The target was a nuclear transport factor 2 family protein from Gemmatimonadetes, possibly a single domain of it.

Target sequence: MRKFRVTLLLTAAILVAPAVADAQDDAEAGAVATVQALFDAMAARDGDAIRNLLTEGATFVATAETPDGVQVRESTGADFAASIGQPGPALLERMWDPHVMIEGPIAVVWTPYDFHVDGQFSHCGIDAVSLVHTSDGWKISSIAYTRETEDCEPSPLGPPPGD

The binder was a 65-residue helical minibinder with this starting sequence: MTKEEKIEKAKERLKREIAIVEKLLKALKEAHPDISLEELEKMVPAIFWDDVGFDLEELKAIEKQ

The site spanned several target strands, bearing Arg73, Val117 and Arg147, a helix bearing Ser83 and Ile84, and neighboring loops that included Asp68, Pro89 and Glu150. The binder met it mainly through helices 1 and 3. All structures were modelled, and every reported effect on binding came from computation, not experiment. Each design was compared with the parent sequence, the best found up to that point. Changed residues belong to the binder, and their contact partners to the target.

## Design 1: Arg16 to Lys

Changing Arg16 to Lys in helix 1 left predicted binding about the same. The arginine had only grazed target Gln120, and the lysine found no stable partner, so little was apparently at stake. The change was not kept.

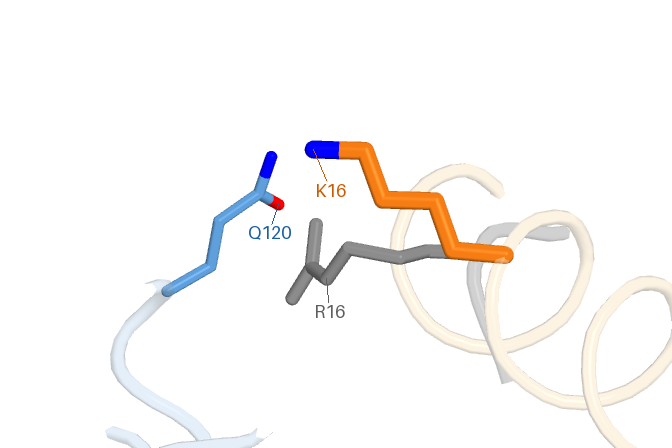
Arg16 to Lys near target Gln120, with the old side chain gray, the new one orange and target residues blue. Throughout, dashed lines are the polar contacts of just the one model drawn; a bond that most other predictions lack is treated as absent in the text.

## Design 2: Asp51 to Asn

Asp51 to Asn, in helix 3, had a strongly favorable effect on computed binding. The aspartate had formed a salt bridge with target Arg147, whereas the asparagine hydrogen-bonded to it and lay against it. Binder Glu17 and Asp55 already paired with this arginine, so a neutral amide may have relieved a crowding of negative charge while costing less to bury. Elsewhere, binder Lys23 gained contact with target Pro89 as binder Phe48 lost it. This design became the parent sequence.

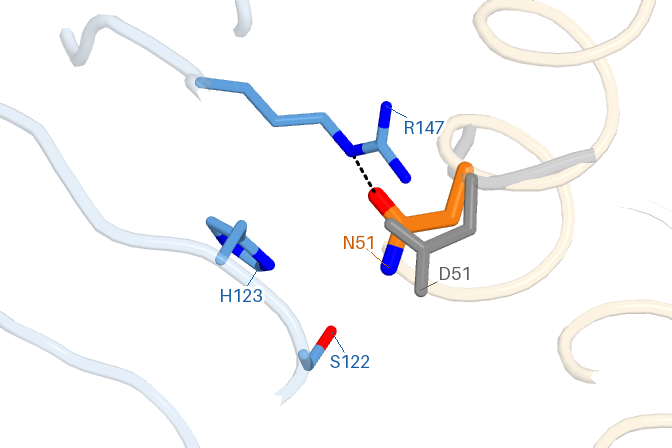
Asp51 to Asn, with target Ser122, His123 and Arg147.

## Design 3: Lys9 to Arg, Arg13 to Lys, Glu17 to Asp

The variant combining Lys9 to Arg, Arg13 to Lys and Glu17 to Asp was predicted to be a stronger binder than the parent sequence. These helix 1 changes preserved both charges and partners: positions 9 and 13 still formed salt bridges with target Glu150, position 13 still hydrogen-bonded to Thr149, and position 17 still paired with Arg147. The contacts did not explain the gain, and no single change could be credited. All three were carried forward.

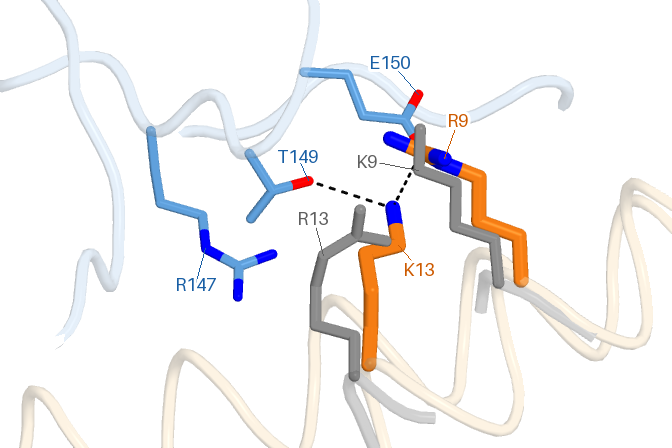
Arg13 to Lys and Lys9 to Arg, with target Arg147, Thr149 and Glu150.

## Design 4: Asp50 to Asn

Asp50 to Asn, in helix 3, brought neither gain nor loss in predicted binding. The asparagine still rested against target Arg73 but gave up the salt bridge, suggesting that this charge pair contributed little on balance. Asp50 was retained.

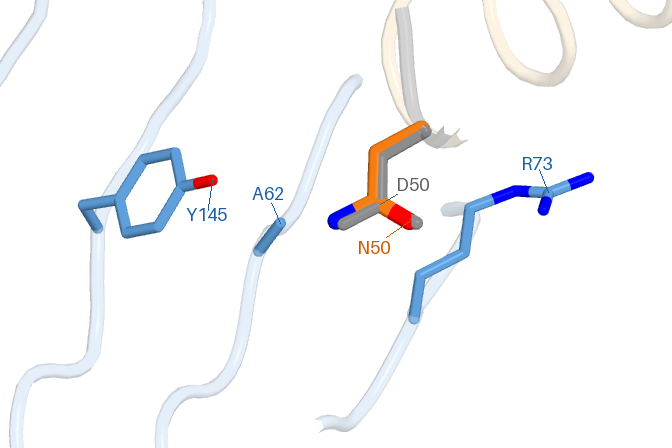
Asp50 to Asn, with target Ala62, Arg73 and Tyr145.

## Design 5: Lys13 to Arg, Asp50 to Asn, Lys64 to Arg

In the modelled complex, the variant with Lys13 to Arg, Asp50 to Asn and Lys64 to Arg bound less favorably than the parent sequence. Arg13 kept the contacts with target Thr149 and Glu150, Arg64 kept the salt bridge to target Asp68, and Asn50 again lost its salt bridge to Arg73. Since Asn50 alone had been neutral, the arginines or the combination were probably responsible, though the contacts did not show how. None was kept.

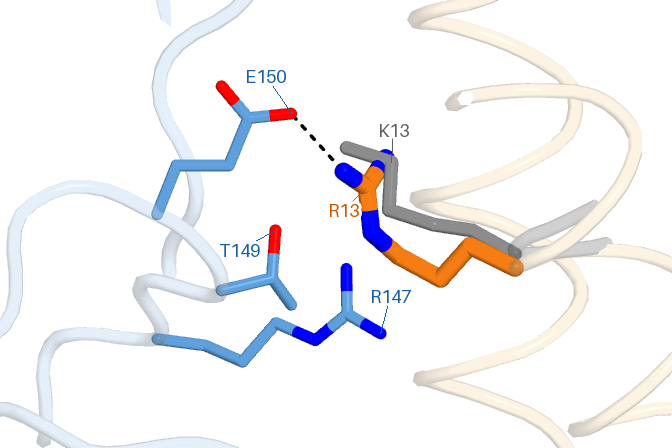
Lys13 to Arg, with target Arg147, Thr149 and Glu150.

## Design 6: Gly53 to Tyr

For Gly53 to Tyr, in helix 3, binding was expected to be on par with that of the parent sequence. The glycine had hardly reached target Arg73, while the tyrosine lay against it and hydrogen-bonded to Gln71. There was evidently room for a large ring, but the added contacts brought no clear benefit, and Gly53 stayed.

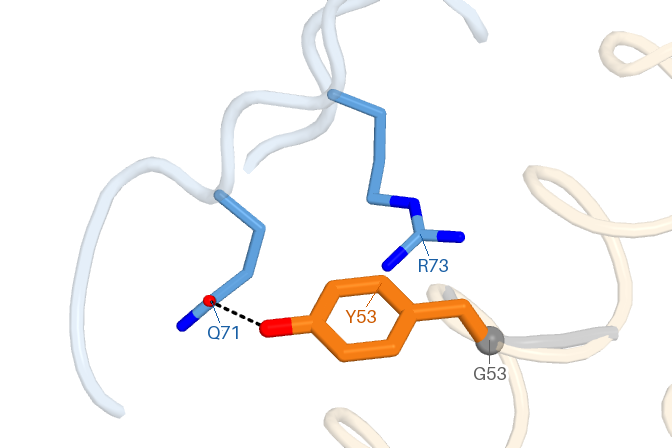
Gly53 to Tyr, with target Gln71 and Arg73.

## Design 7: Leu24 to Gln

Introducing Leu24 to Gln in helix 1 improved predicted binding. The glutamine preserved the leucine's contact with target Pro89 and added hydrogen bonds to target Arg45 and the backbone of Pro87. An amide probably suited this loop because it could satisfy polar groups that leucine could not. Elsewhere, binder Arg16 gained a hydrogen bond to the target Phe121 backbone, Asn51 gained one to Ser122, and Phe48 exchanged Phe115 for Pro89. This design became the parent sequence.

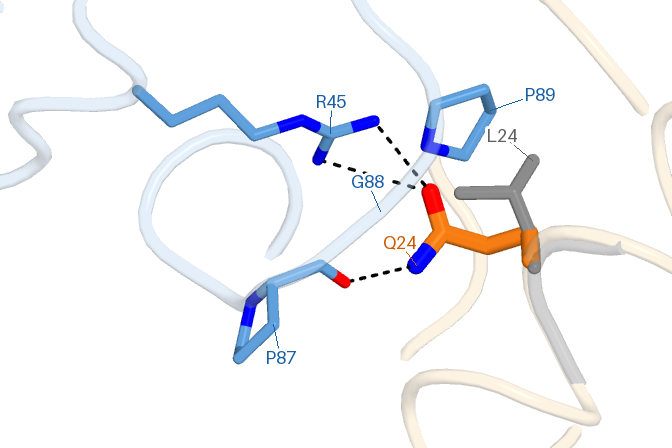
Leu24 to Gln, with target Arg45, Pro87, Gly88 and Pro89.

## Design 8: Phe54 to Ser

Phe54 to Ser, in helix 3, was unfavorable for computed binding. The phenyl ring had covered target Ala62, Thr63, Ala64, Gln71, Arg73 and Arg147, whereas serine offered only a hydrogen bond to Arg147. Binder Asp17 also lost its salt bridge to Arg147, and Ile47 its contact with Phe80. A small polar group apparently could not replace the broad nonpolar surface, and Phe54 was retained.

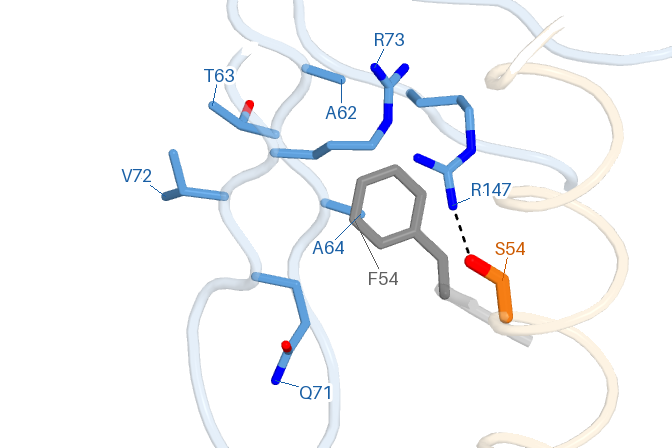
Phe54 to Ser, with target Ala62, Thr63, Ala64, Gln71, Val72, Arg73 and Arg147.

## Design 9: Pro45 to Ala

The Pro45 to Ala variant was a weaker predicted binder than the parent sequence. The proline, in the loop before helix 3, had nestled against target Ser83 and Ile84, which alanine scarcely reached. Binder Gln24 traded its hydrogen bond to target Arg45 for one to the Ser83 backbone, and Asn51 lost one it had been making to His123. Proline may have supplied both a close fit and loop rigidity, and it was kept.

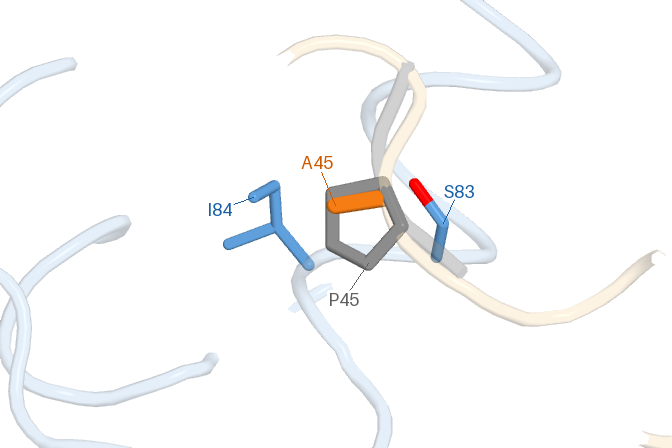
Pro45 to Ala, with target Ser83 and Ile84.

## Design 10: Glu57 to Leu

Glu57 to Leu, in helix 3, lowered predicted binding and was dropped. Both side chains rested against target Gln71, but the variant lacked the hydrogen bond from binder Asn51 to His123. Leucine may have been less suited to a polar neighbor, although the local contacts gave no clear explanation.

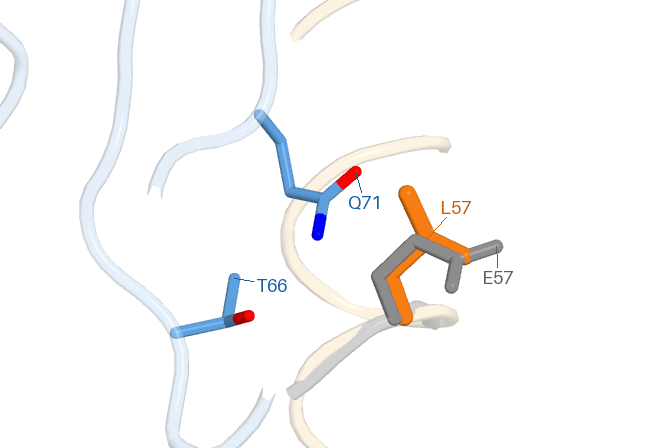
Glu57 to Leu, with target Thr66 and Gln71.

## Design 11: Arg9 to Phe, Leu28 to Phe, Lys64 to Glu

With Arg9 to Phe, Leu28 to Phe and Lys64 to Glu, the modelled variant bound less favorably than the parent sequence. Phe9 touched target Glu150 but could not form a salt bridge, and Phe28 met Gln86 as the leucine had. Glu64 replaced a salt bridge to target Asp68 with a close approach of like charges. Lost charge complementarity was a plausible cause, but the changes were not tested separately. All were discarded.

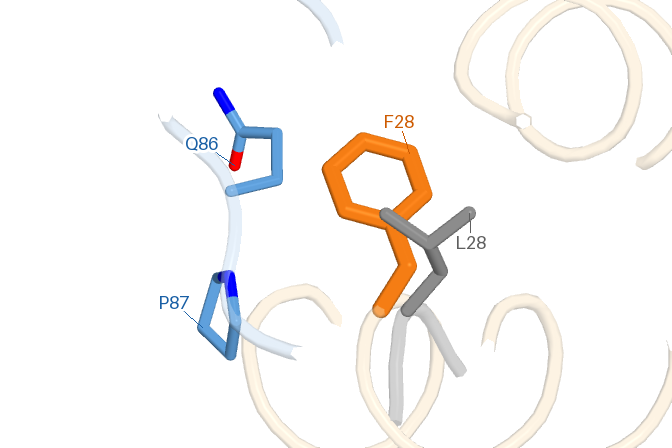
Leu28 to Phe, with target Gln86 and Pro87.

## Design 12: Arg16 to Leu, Ala27 to Leu, Pro45 to Ile

For Arg16 to Leu, Ala27 to Leu and Pro45 to Ile together, binding was expected to be weaker than that of the parent sequence. Leu16 lost the arginine's hydrogen bonds to the target Phe121 and Ser122 backbone. Leu27 made fuller contact with Gly88, and Ile45 met Phe80 and Ile84 in place of Ser83 and Ile84. As with Pro45 to Ala, binder Gln24 lost target Arg45 and Asn51 lost His123, which hinted at a role for the proline without isolating it. The parent sequence was retained.

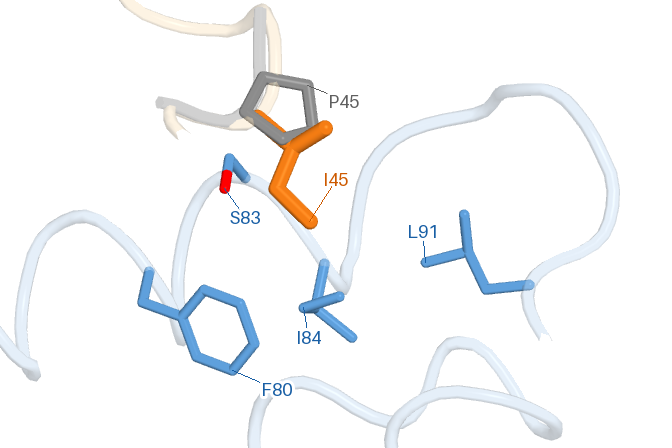
Pro45 to Ile, with target Phe80, Ser83, Ile84 and Leu91.

## Design 13: Phe54 to His

Introducing Phe54 to His impaired predicted binding. Histidine kept contact with target Ala64 and Arg147 and hydrogen-bonded to the latter, but no longer covered Ala62, Thr63, Gln71 or Arg73. As with serine, a hydrogen bond did not seem to compensate for lost coverage. The change was not kept.

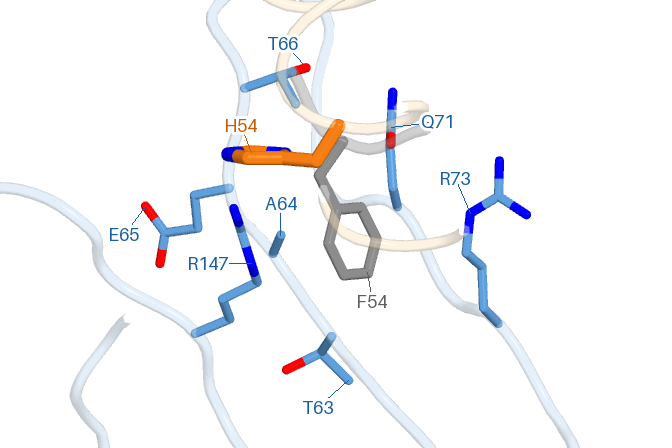
Phe54 to His, with target Thr63, Ala64, Glu65, Thr66, Gln71, Arg73 and Arg147.

## Design 14: Glu58 to Ala

Glu58 to Ala, in helix 3, was neutral for computed binding. The glutamate had only brushed target Thr66 and Pro67, and the alanine settled against Thr66. The position appeared peripheral, and Glu58 stayed.

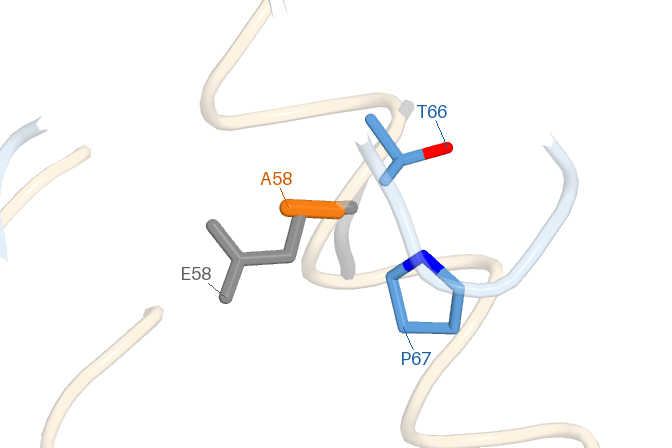
Glu58 to Ala, with target Thr66 and Pro67.

## Design 15: Arg16 to Lys

The Arg16 to Lys variant, made this time from the current parent sequence, was predicted to be an equivalent binder. The arginine now hydrogen-bonded to the target Phe121 and Ser122 backbone, but also lay near the like charge of Arg147. Lysine kept only the Phe121 bond and avoided that approach, effects that may have offset each other. Arg16 was retained.

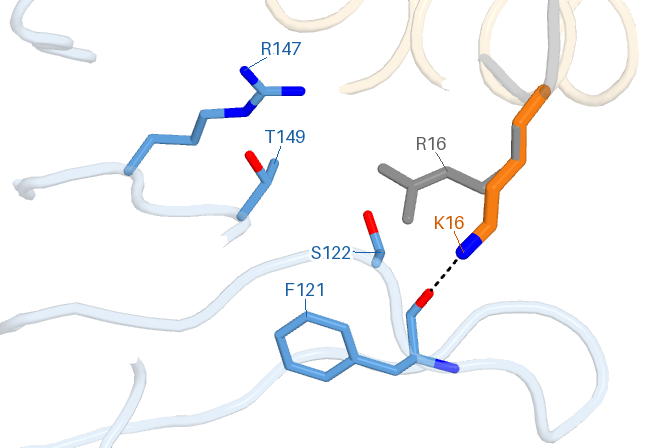
Arg16 to Lys, with target Phe121, Ser122, Arg147 and Thr149.

## Design 16: Asn51 to Leu, Phe54 to Tyr, Glu57 to Asp

Combining Asn51 to Leu, Phe54 to Tyr and Glu57 to Asp caused a large loss in predicted binding. Leu51 still lay against target Arg147 but could not hydrogen-bond to it, Ser122 or His123. Tyr54 no longer covered Ala62, Thr63 or Gln71, and Asp57 left Gln71 for a salt bridge with Arg73. Binder Asp17 and Asp55 both lost their salt bridges to Arg147. Disruption around this arginine probably mattered, although no single change could be blamed. None was carried forward.

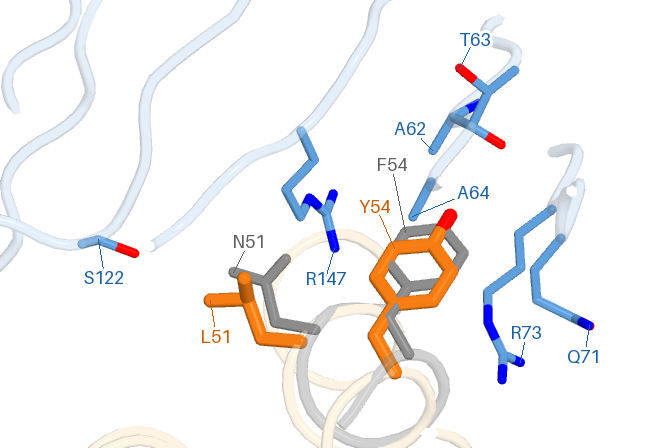
Phe54 to Tyr and Asn51 to Leu, with target Ala62, Thr63, Ala64, Gln71, Arg73, Ser122 and Arg147.

## Design 17: Arg16 to Glu

In the modelled complex, the Arg16 to Glu variant bound about as favorably as the parent sequence. Glutamate gave up the backbone hydrogen bonds and only skimmed target Gln120, but it removed a positive charge near Arg147. Binder Lys13 shifted its polar contacts from target Thr149 and Glu150 to the Ser122 backbone. Tolerance of either charge suggested that position 16 contributed little overall. The change was not adopted.

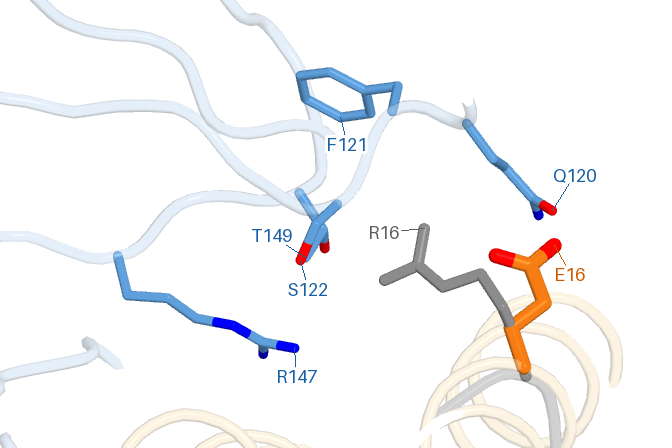
Arg16 to Glu, with target Gln120, Phe121, Ser122, Arg147 and Thr149.

## Design 18: Phe54 to Ala

For Phe54 to Ala, binding was expected to be weaker than that of the parent sequence. Alanine left the strand surface uncovered and made only marginal contact with target Arg147. As with serine, binder Lys13 lost its packing against Thr149, Asp17 its salt bridge to Arg147, and Ile47 its contact with Phe80. The ring may therefore have helped seat the wider interface, and it was kept.

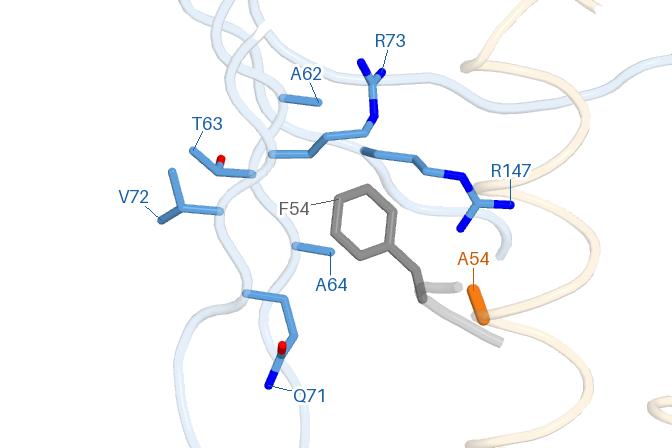
Phe54 to Ala, with target Ala62, Thr63, Ala64, Gln71, Val72, Arg73 and Arg147.

## Best design and target preferences

Design 7 was the best overall, with a confidently modelled interface and far better predicted binding than the start. It carried Lys9 to Arg, Arg13 to Lys, Glu17 to Asp, Leu24 to Gln and Asp51 to Asn.

Final sequence: MTKEEKIERAKEKLKRDIAIVEKQLKALKEAHPDISLEELEKMVPAIFWDNVGFDLEELKAIEKQ

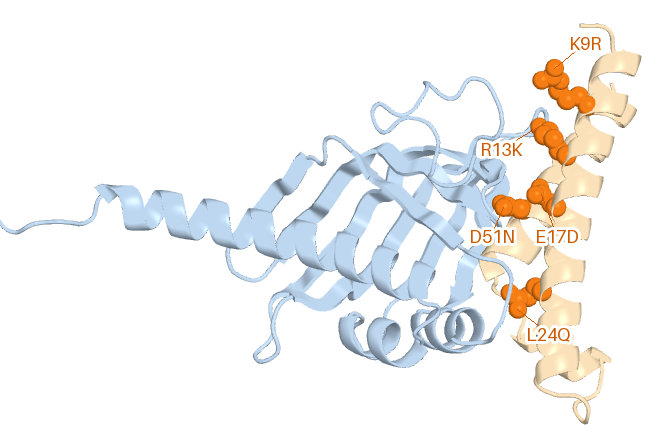
The whole final complex, with the target pale blue, the binder pale orange and side chains that differ from the start as orange spheres.

The predictions favored an interface built around target Arg147 and the adjoining strands. Binder position 54 called for phenylalanine's broad nonpolar ring, and position 51 for a neutral, hydrogen-bonding amide, with Asp17 and Asp55 supplying negative charge nearby. Glutamine was preferred to leucine at position 24, against the target loop containing Pro87 and Pro89, and proline was favored at position 45, against the target helix.

The best design also placed Arg9 and Lys13 opposite target Glu150, and Lys64 opposite Asp68, though these positions were changed only in combinations. Binder Ile20, Ile47 and Phe48 provided nonpolar contacts that were never varied. Positions 16, 50, 53 and 58 tolerated the single changes tried, without gain.

The predictions argued against smaller or more polar residues at position 54, alanine at 45, leucine at 57 and a return to aspartate at 51. With less certainty, they also disfavored removing the hydrogen-bonding group at 51 or placing a negative charge beside target Asp68.